# Side-chain swaps in a nanobody against a glutaredoxin-related protein

The target is a glutaredoxin-related protein from Pasteurellaceae: MKPIVYFAPWCPDTAPFFAELERLHADVEKVDMVGNPAGLKAFLKLRDNHPAFESVKQNGYIGIPALLLDNGDVVLDKDQLAAIFNK

The starting nanobody, numbered sequentially like the target, is: QLQLVESGGGLVQPGGSLRLSCEASGFTVSSYSMGWYRQAPGKQRELVAFITPRGSIEYADSVKGRFTISRDNAKNTVYLQMNSLRPEDTAIYYCATFRLSRDKDEDSRMYWGKGTPVTVSS

Structure prediction before any mutation:
């Protein structure tokens, strides 16, 4: 299964996150949560139940963009993407 | 200044109903996704329902068919009608928004009201 990136176009972190994915030629499914209630619901279930979001929730952030890998890991920091996709 | 103020919580018997209100100021409720969360003692906050700017609605599976979210744009208010209440619905209920403004340059924050307590008990 492809990794899935959950995002909203209005989020200021979206553009740099996608620029890094594009630079790395990462093949991901993009889930735009704006206008996509099922996508937003899926993201919120992930966010509410995945330990990767603990810090962002404590600090009051939504936690997007969020990359869900096939192995179940979640990446929130664009600076970690190179280690994942530069194999 | 953004503000979300919840009201309508209280003590109710199982099978009863409550209507929660969330009045917003500092932004227009129809411009962003608005939602209800709840937090029972010792548990994490969990999604109950949300409504998008276009009016699309989603519910947590545990409340589908019992709870209804709605929005009154003229009053800048979001509601949660809670029917057939159960003891497991006991929690503090919070109103939240999922993006306040595209003007923020570095943050994608969720903003929360202070909560309104709901107790479902005989």
């Amino acid at each position: 299964m492809k990794p899935i990136v959950y995002f909203a176009p209005w989020c200021p972190d979206t553009a740099p996150f996608f620029a890094e994915l594009e630079r790395l030629h990462a093949d991901v499914e993009k889930v735009d949560m704006v206008g996509n209630p099922a996508g937003l619901k899926a993201f919120l279930k992930l966010r509410d139940n995945h330990p990767a979001f603990e810090s962002v929730k404590q600090n009051g952030y939504i936690g997007i963009p969020a990359l869900l890998l096939d192995n179940g890991d979640v990446v929130l920091d664009k600076d970690q993407l190179a280690a994942i996709f530069n194999k | 200044q953004l503000q979300l103020v919840e009201s309508g919580g209280g003590l109710v018997q199982p099978g009863g109903s409550l209507r929660l209100s969330c009045e917003a100021s500092g932004f227009t409720v129809s411009s962003y996704s608005m939602g209800w969360y709840r937090q029972a003692p010792g548990k994490q906050r969990e999604l109950v329902a949300f409504i998008t700017p276009r009016g699309s609605i989603e519910y947590a599976d545990s409340v589908k068919g019992r709870f209804t979210i709605s929005r009154d744009n003229a009053k800048n208010t979001v509601y949660l009608q809670m029917n057939s209440l159960r003891p497991e619905d006991t929690a503090i209920y919070y109103c939240a928004t999922f993006r306040l403004s595209r003007d923020k340059d570095e943050d994608s924050r969720m903003y929360w009201g202070k909560g309104t307590p709901v107790t479902v008990s005989s």

All structures here are computed rather than measured, as is every verdict on whether a swap strengthens, weakens or maintains binding.

## 1. Phe50Tyr and Asp107Trp

Q: What happens when the binder takes Phe50Tyr in CDR2 and Asp107Trp in CDR3? The starting design cannot be placed reliably on the target, so neither old residue has known contacts.

A: The mutant is inferior to the start by the score, and its placement is also uncertain. One swap adds a hydroxyl and the other trades a small acid for a bulky ring, but their effects cannot be separated.

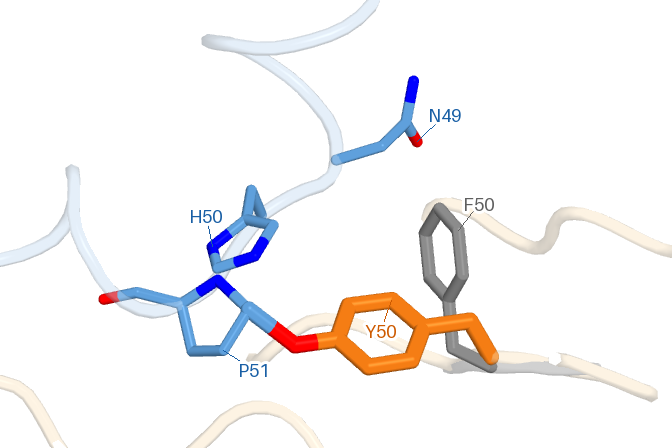
Phe50Tyr with the old binder laid onto the new pose, showing the old side chain in gray, the new one in orange and target Asn49, His50 and Pro51 in blue. Throughout, dashed lines are the polar contacts of just the one model drawn; a bond that most other predictions lack is treated as absent in the text.

## 2. Phe50Asp

Q: How does the starting binder respond to Phe50Asp, which replaces the same CDR2 ring with a short, charged side chain?

A: The swap is predicted to be harmful. No dependable pose emerges, though losing a hydrophobic surface that could lie against the target is a plausible cost.

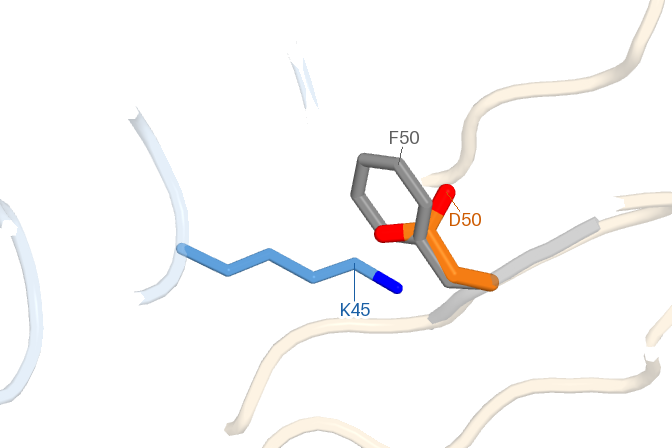
Phe50Asp near target Lys45, with the old binder overlaid on the new pose.

## 3. Ser33Asn and Glu58Phe

Q: Ser33Asn puts a larger polar group in the binder's CDR1, while Glu58Phe turns a CDR2 acid into an aromatic. How does the pair fare?

A: By the score, it is inferior to the start. The binding geometry remains unresolved, and neither swap can be blamed individually.

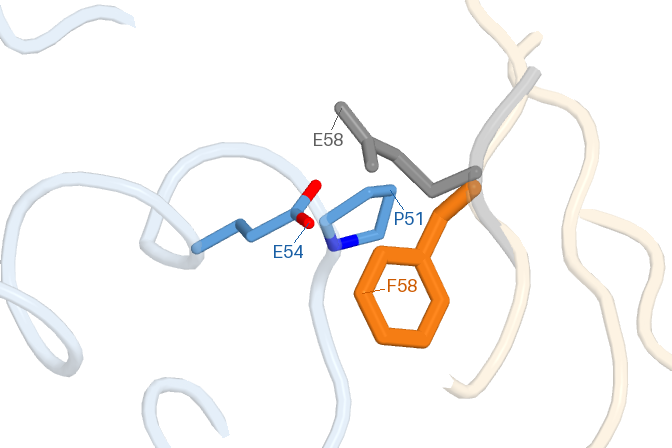
Glu58Phe with target Pro51 and Glu54, the old binder superimposed on the new pose.

## 4. Arg99Gly and Lys104Leu

Q: What comes of removing two positive charges from the binder's CDR3 through Arg99Gly and Lys104Leu?

A: Together they are predicted to be harmful. Glycine can loosen a loop and leucine adds a greasy surface, but without a trustworthy pose the cause stays open.

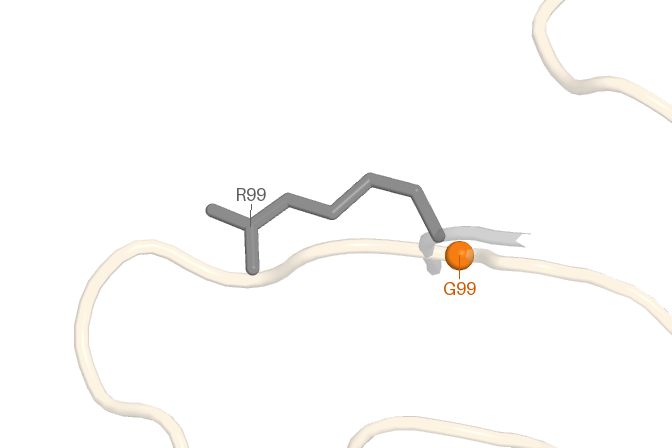
Arg99Gly with the old binder laid onto the new pose and no target residue close enough to draw.

## 5. Met110Tyr

Q: Met110Tyr exchanges a flexible side chain late in the binder's CDR3 for a rigid ring. Does that matter?

A: It does, as this mutant is inferior to the start by the score. The model is too unsure of the complex to suggest why.

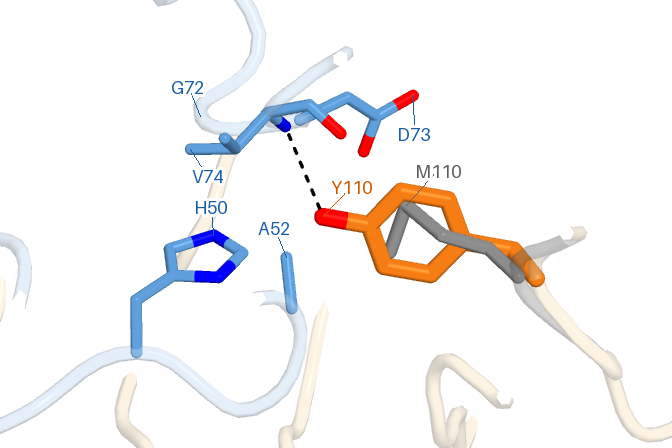
Met110Tyr with target His50, Ala52, Gly72, Asp73 and Val74, the old binder overlaid on the new pose.

## 6. Asp105Ile

Q: What about Asp105Ile, which puts a branched hydrocarbon in place of an acid midway along the binder's CDR3?

A: This swap is predicted to be harmful, with no reliable contacts to explain it. The start remains the running best.

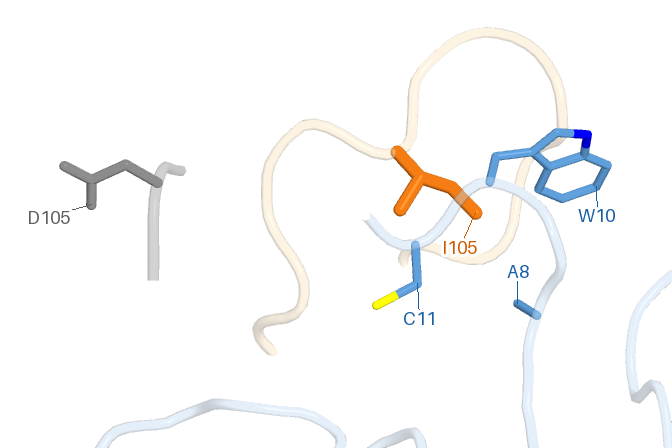
Asp105Ile beside target Ala8, Trp10 and Cys11, with the old binder superimposed on the new pose.

## 7. Tyr59Trp

Q: How does the binder take a larger aromatic in CDR2, through Tyr59Trp?

A: The swap is predicted to be harmless, about level with the start, and is not kept. In this mutant's model, Trp59 hydrogen-bonds through its backbone to target Lys41. Such a bond needs no particular side chain, which may explain the indifference.

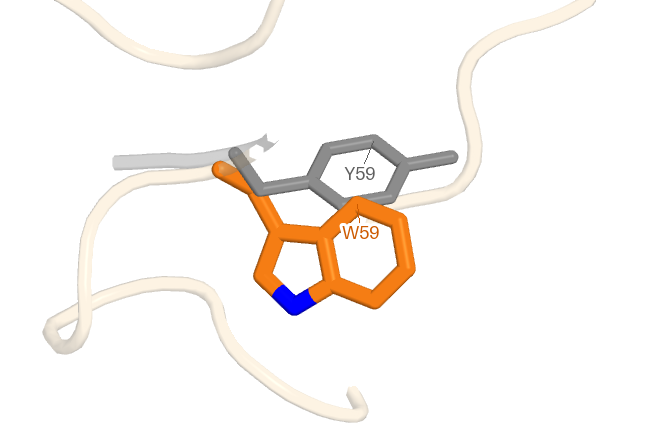
Tyr59Trp, with no target residue near enough to be drawn.

## 8. Tyr59Asp

Q: And if Tyr59Asp replaces that binder ring with a small acid?

A: This too is predicted to be harmless, and it is not carried forward. The pose is uncertain, but two such different replacements suggest that the side chain matters little in the starting design.

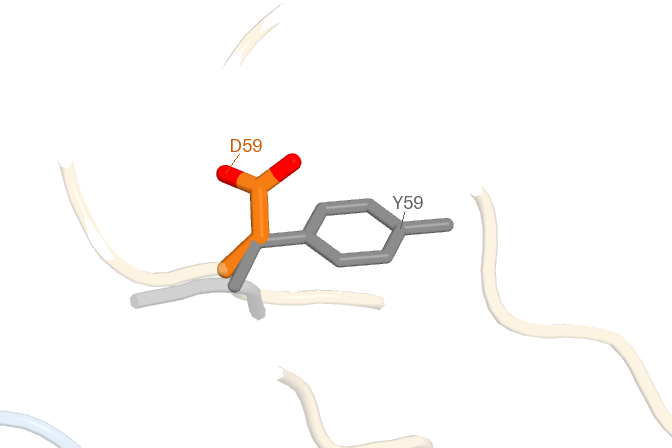
Tyr59Asp, with no target residue within drawing range.

## 9. Ser108Gly

Q: Ser108Gly strips a small polar side chain from the binder's CDR3. What is the effect?

A: The mutant is roughly tied with the start by the score, so Ser108 stays. Its position on the target is too doubtful for contacts to be read.

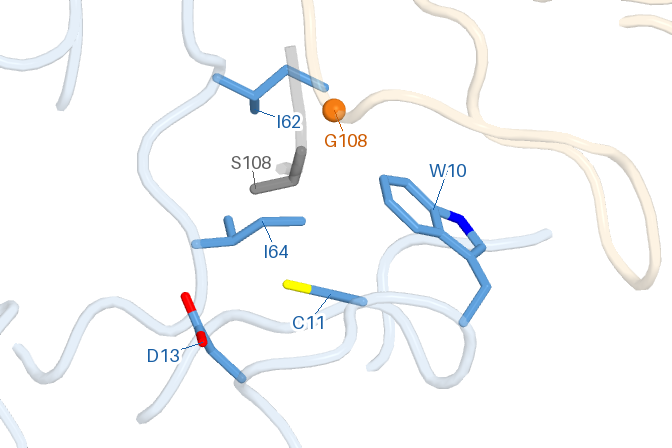
Ser108Gly with target Trp10, Cys11, Asp13, Ile62 and Ile64.

## 10. Glu58Gly

Q: What does Glu58Gly, which removes an acidic side chain from the binder's CDR2, do on its own?

A: It is predicted to be harmful, again without a settled pose. Both mutants lacking Glu58 fall behind, hinting that the glutamate is useful, although the earlier one also carries a second swap.

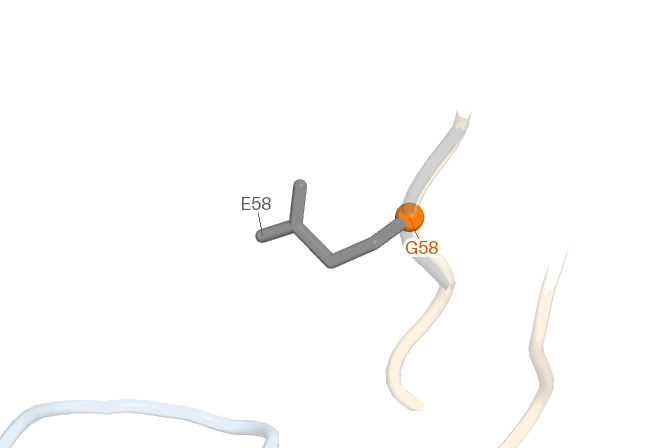
Glu58Gly with the old binder overlaid on the new pose and no target residue close enough to show.

## 11. Asp107Pro

Q: Asp107Pro replaces an acid in the binder's CDR3, whose contacts are unknown, with a ring that restricts the backbone. How does it compare with the start?

A: It is far superior by the score and becomes the running best. The complex now has a credible pose, in which Pro107 rests against Tyr61 in a target loop. Proline often pairs well with aromatic rings, and it may also hold CDR3 in a shape that suits this site. Losing the charge may not be the whole story, since the earlier pair containing Asp107Trp loses it too.

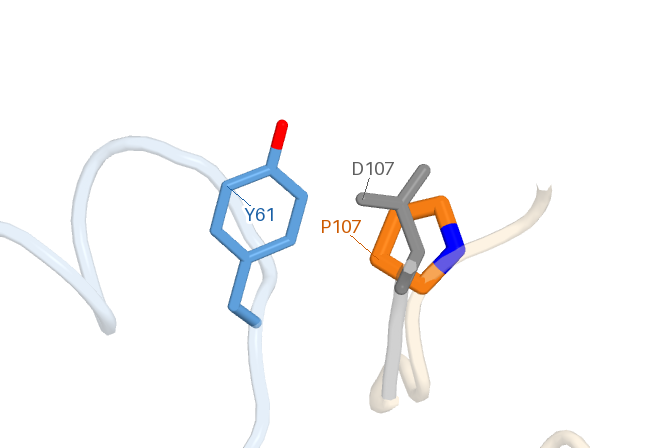
Asp107Pro beside target Tyr61.

## 12. Tyr59Asp and Ser101Leu

Q: With Pro107 in place, what do Tyr59Asp in CDR2 and Ser101Leu in CDR3 do? The backbone of binder Tyr59 hydrogen-bonds to target Lys41, while Ser101 only grazes target Trp10, Cys11 and Pro12.

A: The pair is predicted to be very harmful and is dropped. The binder can no longer be placed with confidence. Leucine may crowd the target loop, or Asp59 may be less tolerable now than in the starting design. Neither swap is tested alone alongside Pro107.

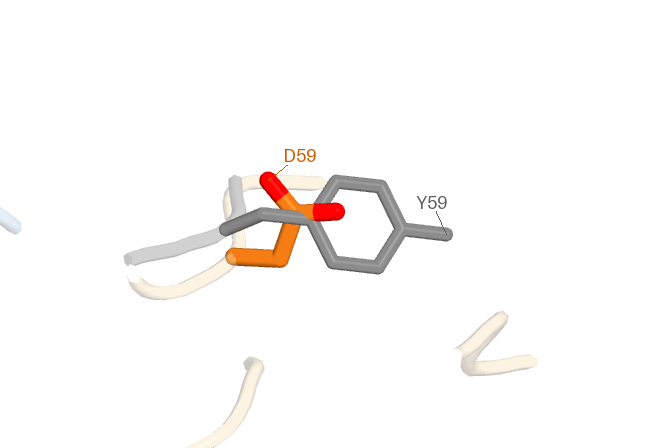
Tyr59Asp, with no target residue close enough to appear.

## 13. Phe98Leu and Leu100Phe

Q: In the binder's CDR3, Phe98 leans on target Leu44, and Leu100 sits against target Ala8, Trp10 and Cys11. What if they trade side chains, as Phe98Leu and Leu100Phe?

A: The mutant is superior by the score, and both swaps join Pro107 in the running best. Leu98 keeps target Leu44 and adds Ile62. Phe100 retains the old partners and also reaches target Met33, Ile62 and Ile64. In the framework, binder Leu47 gains a backbone hydrogen bond to target Asp48.

The ring probably fills the hydrophobic space between the target's loops more fully from position 100, with leucine fitting beside it, but the credit belongs to the pair.

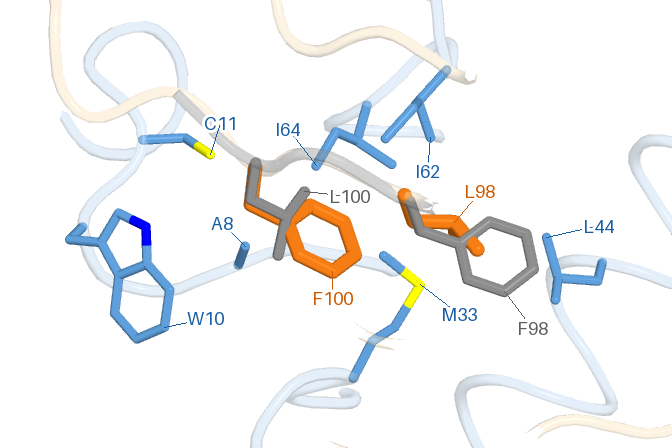
Leu100Phe and Phe98Leu among target Ala8, Trp10, Cys11, Met33, Leu44, Ile62 and Ile64.

## 14. Ser108Asp

Q: Binder Ser108 nestles against target Ile62, and their backbones share a hydrogen bond. What does Ser108Asp do at this CDR3 position?

A: The result is far inferior to the running best by the score. Asp108 keeps both interactions with Ile62 and also touches target Cys11, yet contacts disappear elsewhere: binder Phe100, Lys104 and Met110 lose target Trp10, Pro12 and Arg47, respectively.

A larger, charged group in these mostly nonpolar surroundings may push CDR3 out of place. That would fit glycine being tolerated here, albeit in the starting design.

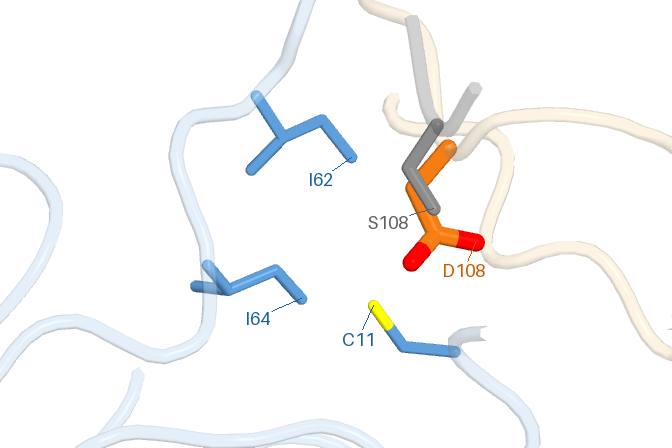
Ser108Asp with target Cys11, Ile62 and Ile64.

## 15. Arg109Leu

Q: Arg109 in the binder's CDR3 hydrogen-bonds to the backbone of target Asn59 and lies along Gly60 and Tyr61. How does Arg109Leu fare?

A: It is predicted to be harmful, so arginine stays. Leu109 holds on to Tyr61 alone. Binder Leu47 also loses its bond to target Asp48, and binder Met110 parts from target Arg47. Leucine can mimic arginine's hydrocarbon stem but not its hydrogen-bonding tip, which probably helps secure this edge of the interface.

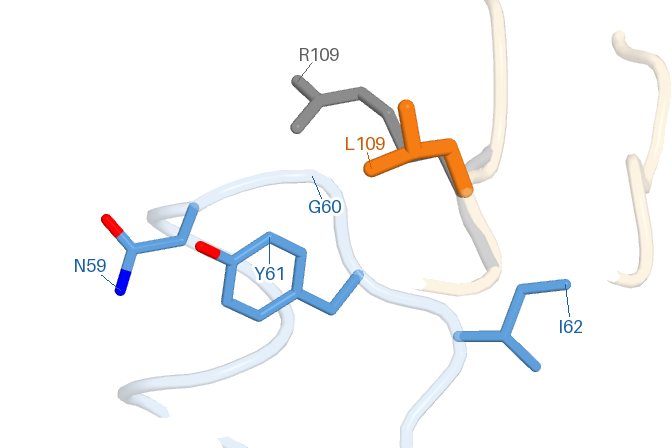
Arg109Leu with target Asn59, Gly60, Tyr61 and Ile62.

## 16. Ser33Val

Q: Ser33 in the binder's CDR1 makes only glancing contact with Leu40 on a target helix. What follows from Ser33Val?

A: The swap is predicted to be helpful and enters the running best. Val33 presses against Leu40, although binder Thr52 loses touch with target Pro37. A compact hydrophobic side chain likely suits leucine better than a polar one, enough to outweigh that loss.

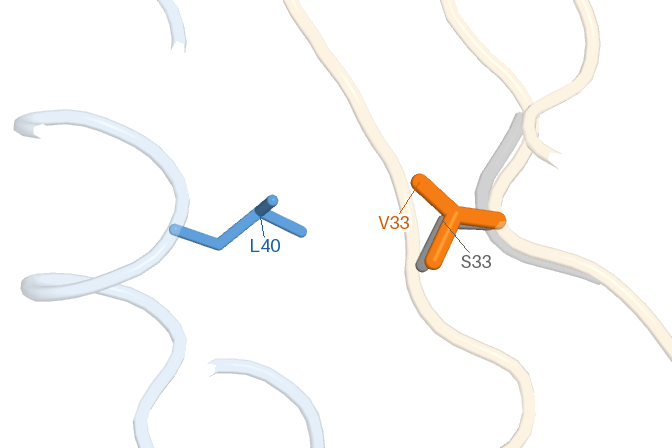
Ser33Val beside target Leu40.

## What this target wants from a binder

The best design overall carries Ser33Val, Phe98Leu, Leu100Phe and Asp107Pro. It is far superior to the start by the score, and its interface is predicted with confidence.

Its sequence is: QLQLVESGGGLVQPGGSLRLSCEASGFTVSSYVMGWYRQAPGKQRELVAFITPRGSIEYADSVKGRFTISRDNAKNTVYLQMNSLRPEDTAIYYCATLRFSRDKDEPSRMYWGKGTPVTVSS

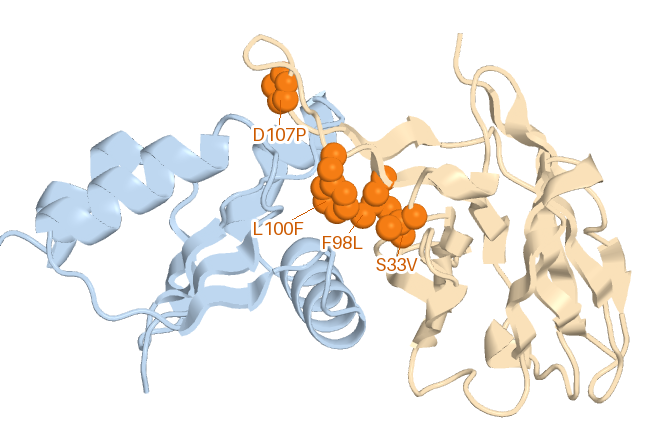
The whole final complex, with the target in pale blue, the binder in pale orange and side chains that differ from the start as orange spheres.

The predictions favor a CDR3 that fits closely against the target's loops. Binder position 107 does best as proline, facing target Tyr61. Leucine at 98 paired with phenylalanine at 100 covers a hydrophobic patch that includes target Trp10, Met33, Val34, Leu44, Ile62 and Ile64. A small, uncharged residue suits 108, whose backbone bonds to target Ile62. Arginine at 109 bonds to the backbone of target Asn59, and methionine at 110 touches target Arg47 while pairing backbones with Gly60.

On the target's helical face, the models favor a small hydrophobic residue at binder position 33, against target Leu40. They also favor keeping binder Phe50, which spans target Pro37, Leu40, Lys41 and Leu44, and binder Glu58, which meets Pro37 and Lys41. The framework takes part as well, with binder Asp61 forming a salt bridge to target Lys41 and binder Leu47 contacting target Leu44 and Asp48.

The predictions argue against aspartate at binder position 50 or 108, glycine at 58 and leucine at 109. They also give no support to adding hydrophobic bulk indiscriminately, since Asp105Ile and Met110Tyr each set the starting design back. Nonpolar side chains are favored where the target offers a matching surface and the neighboring hydrogen bonds survive.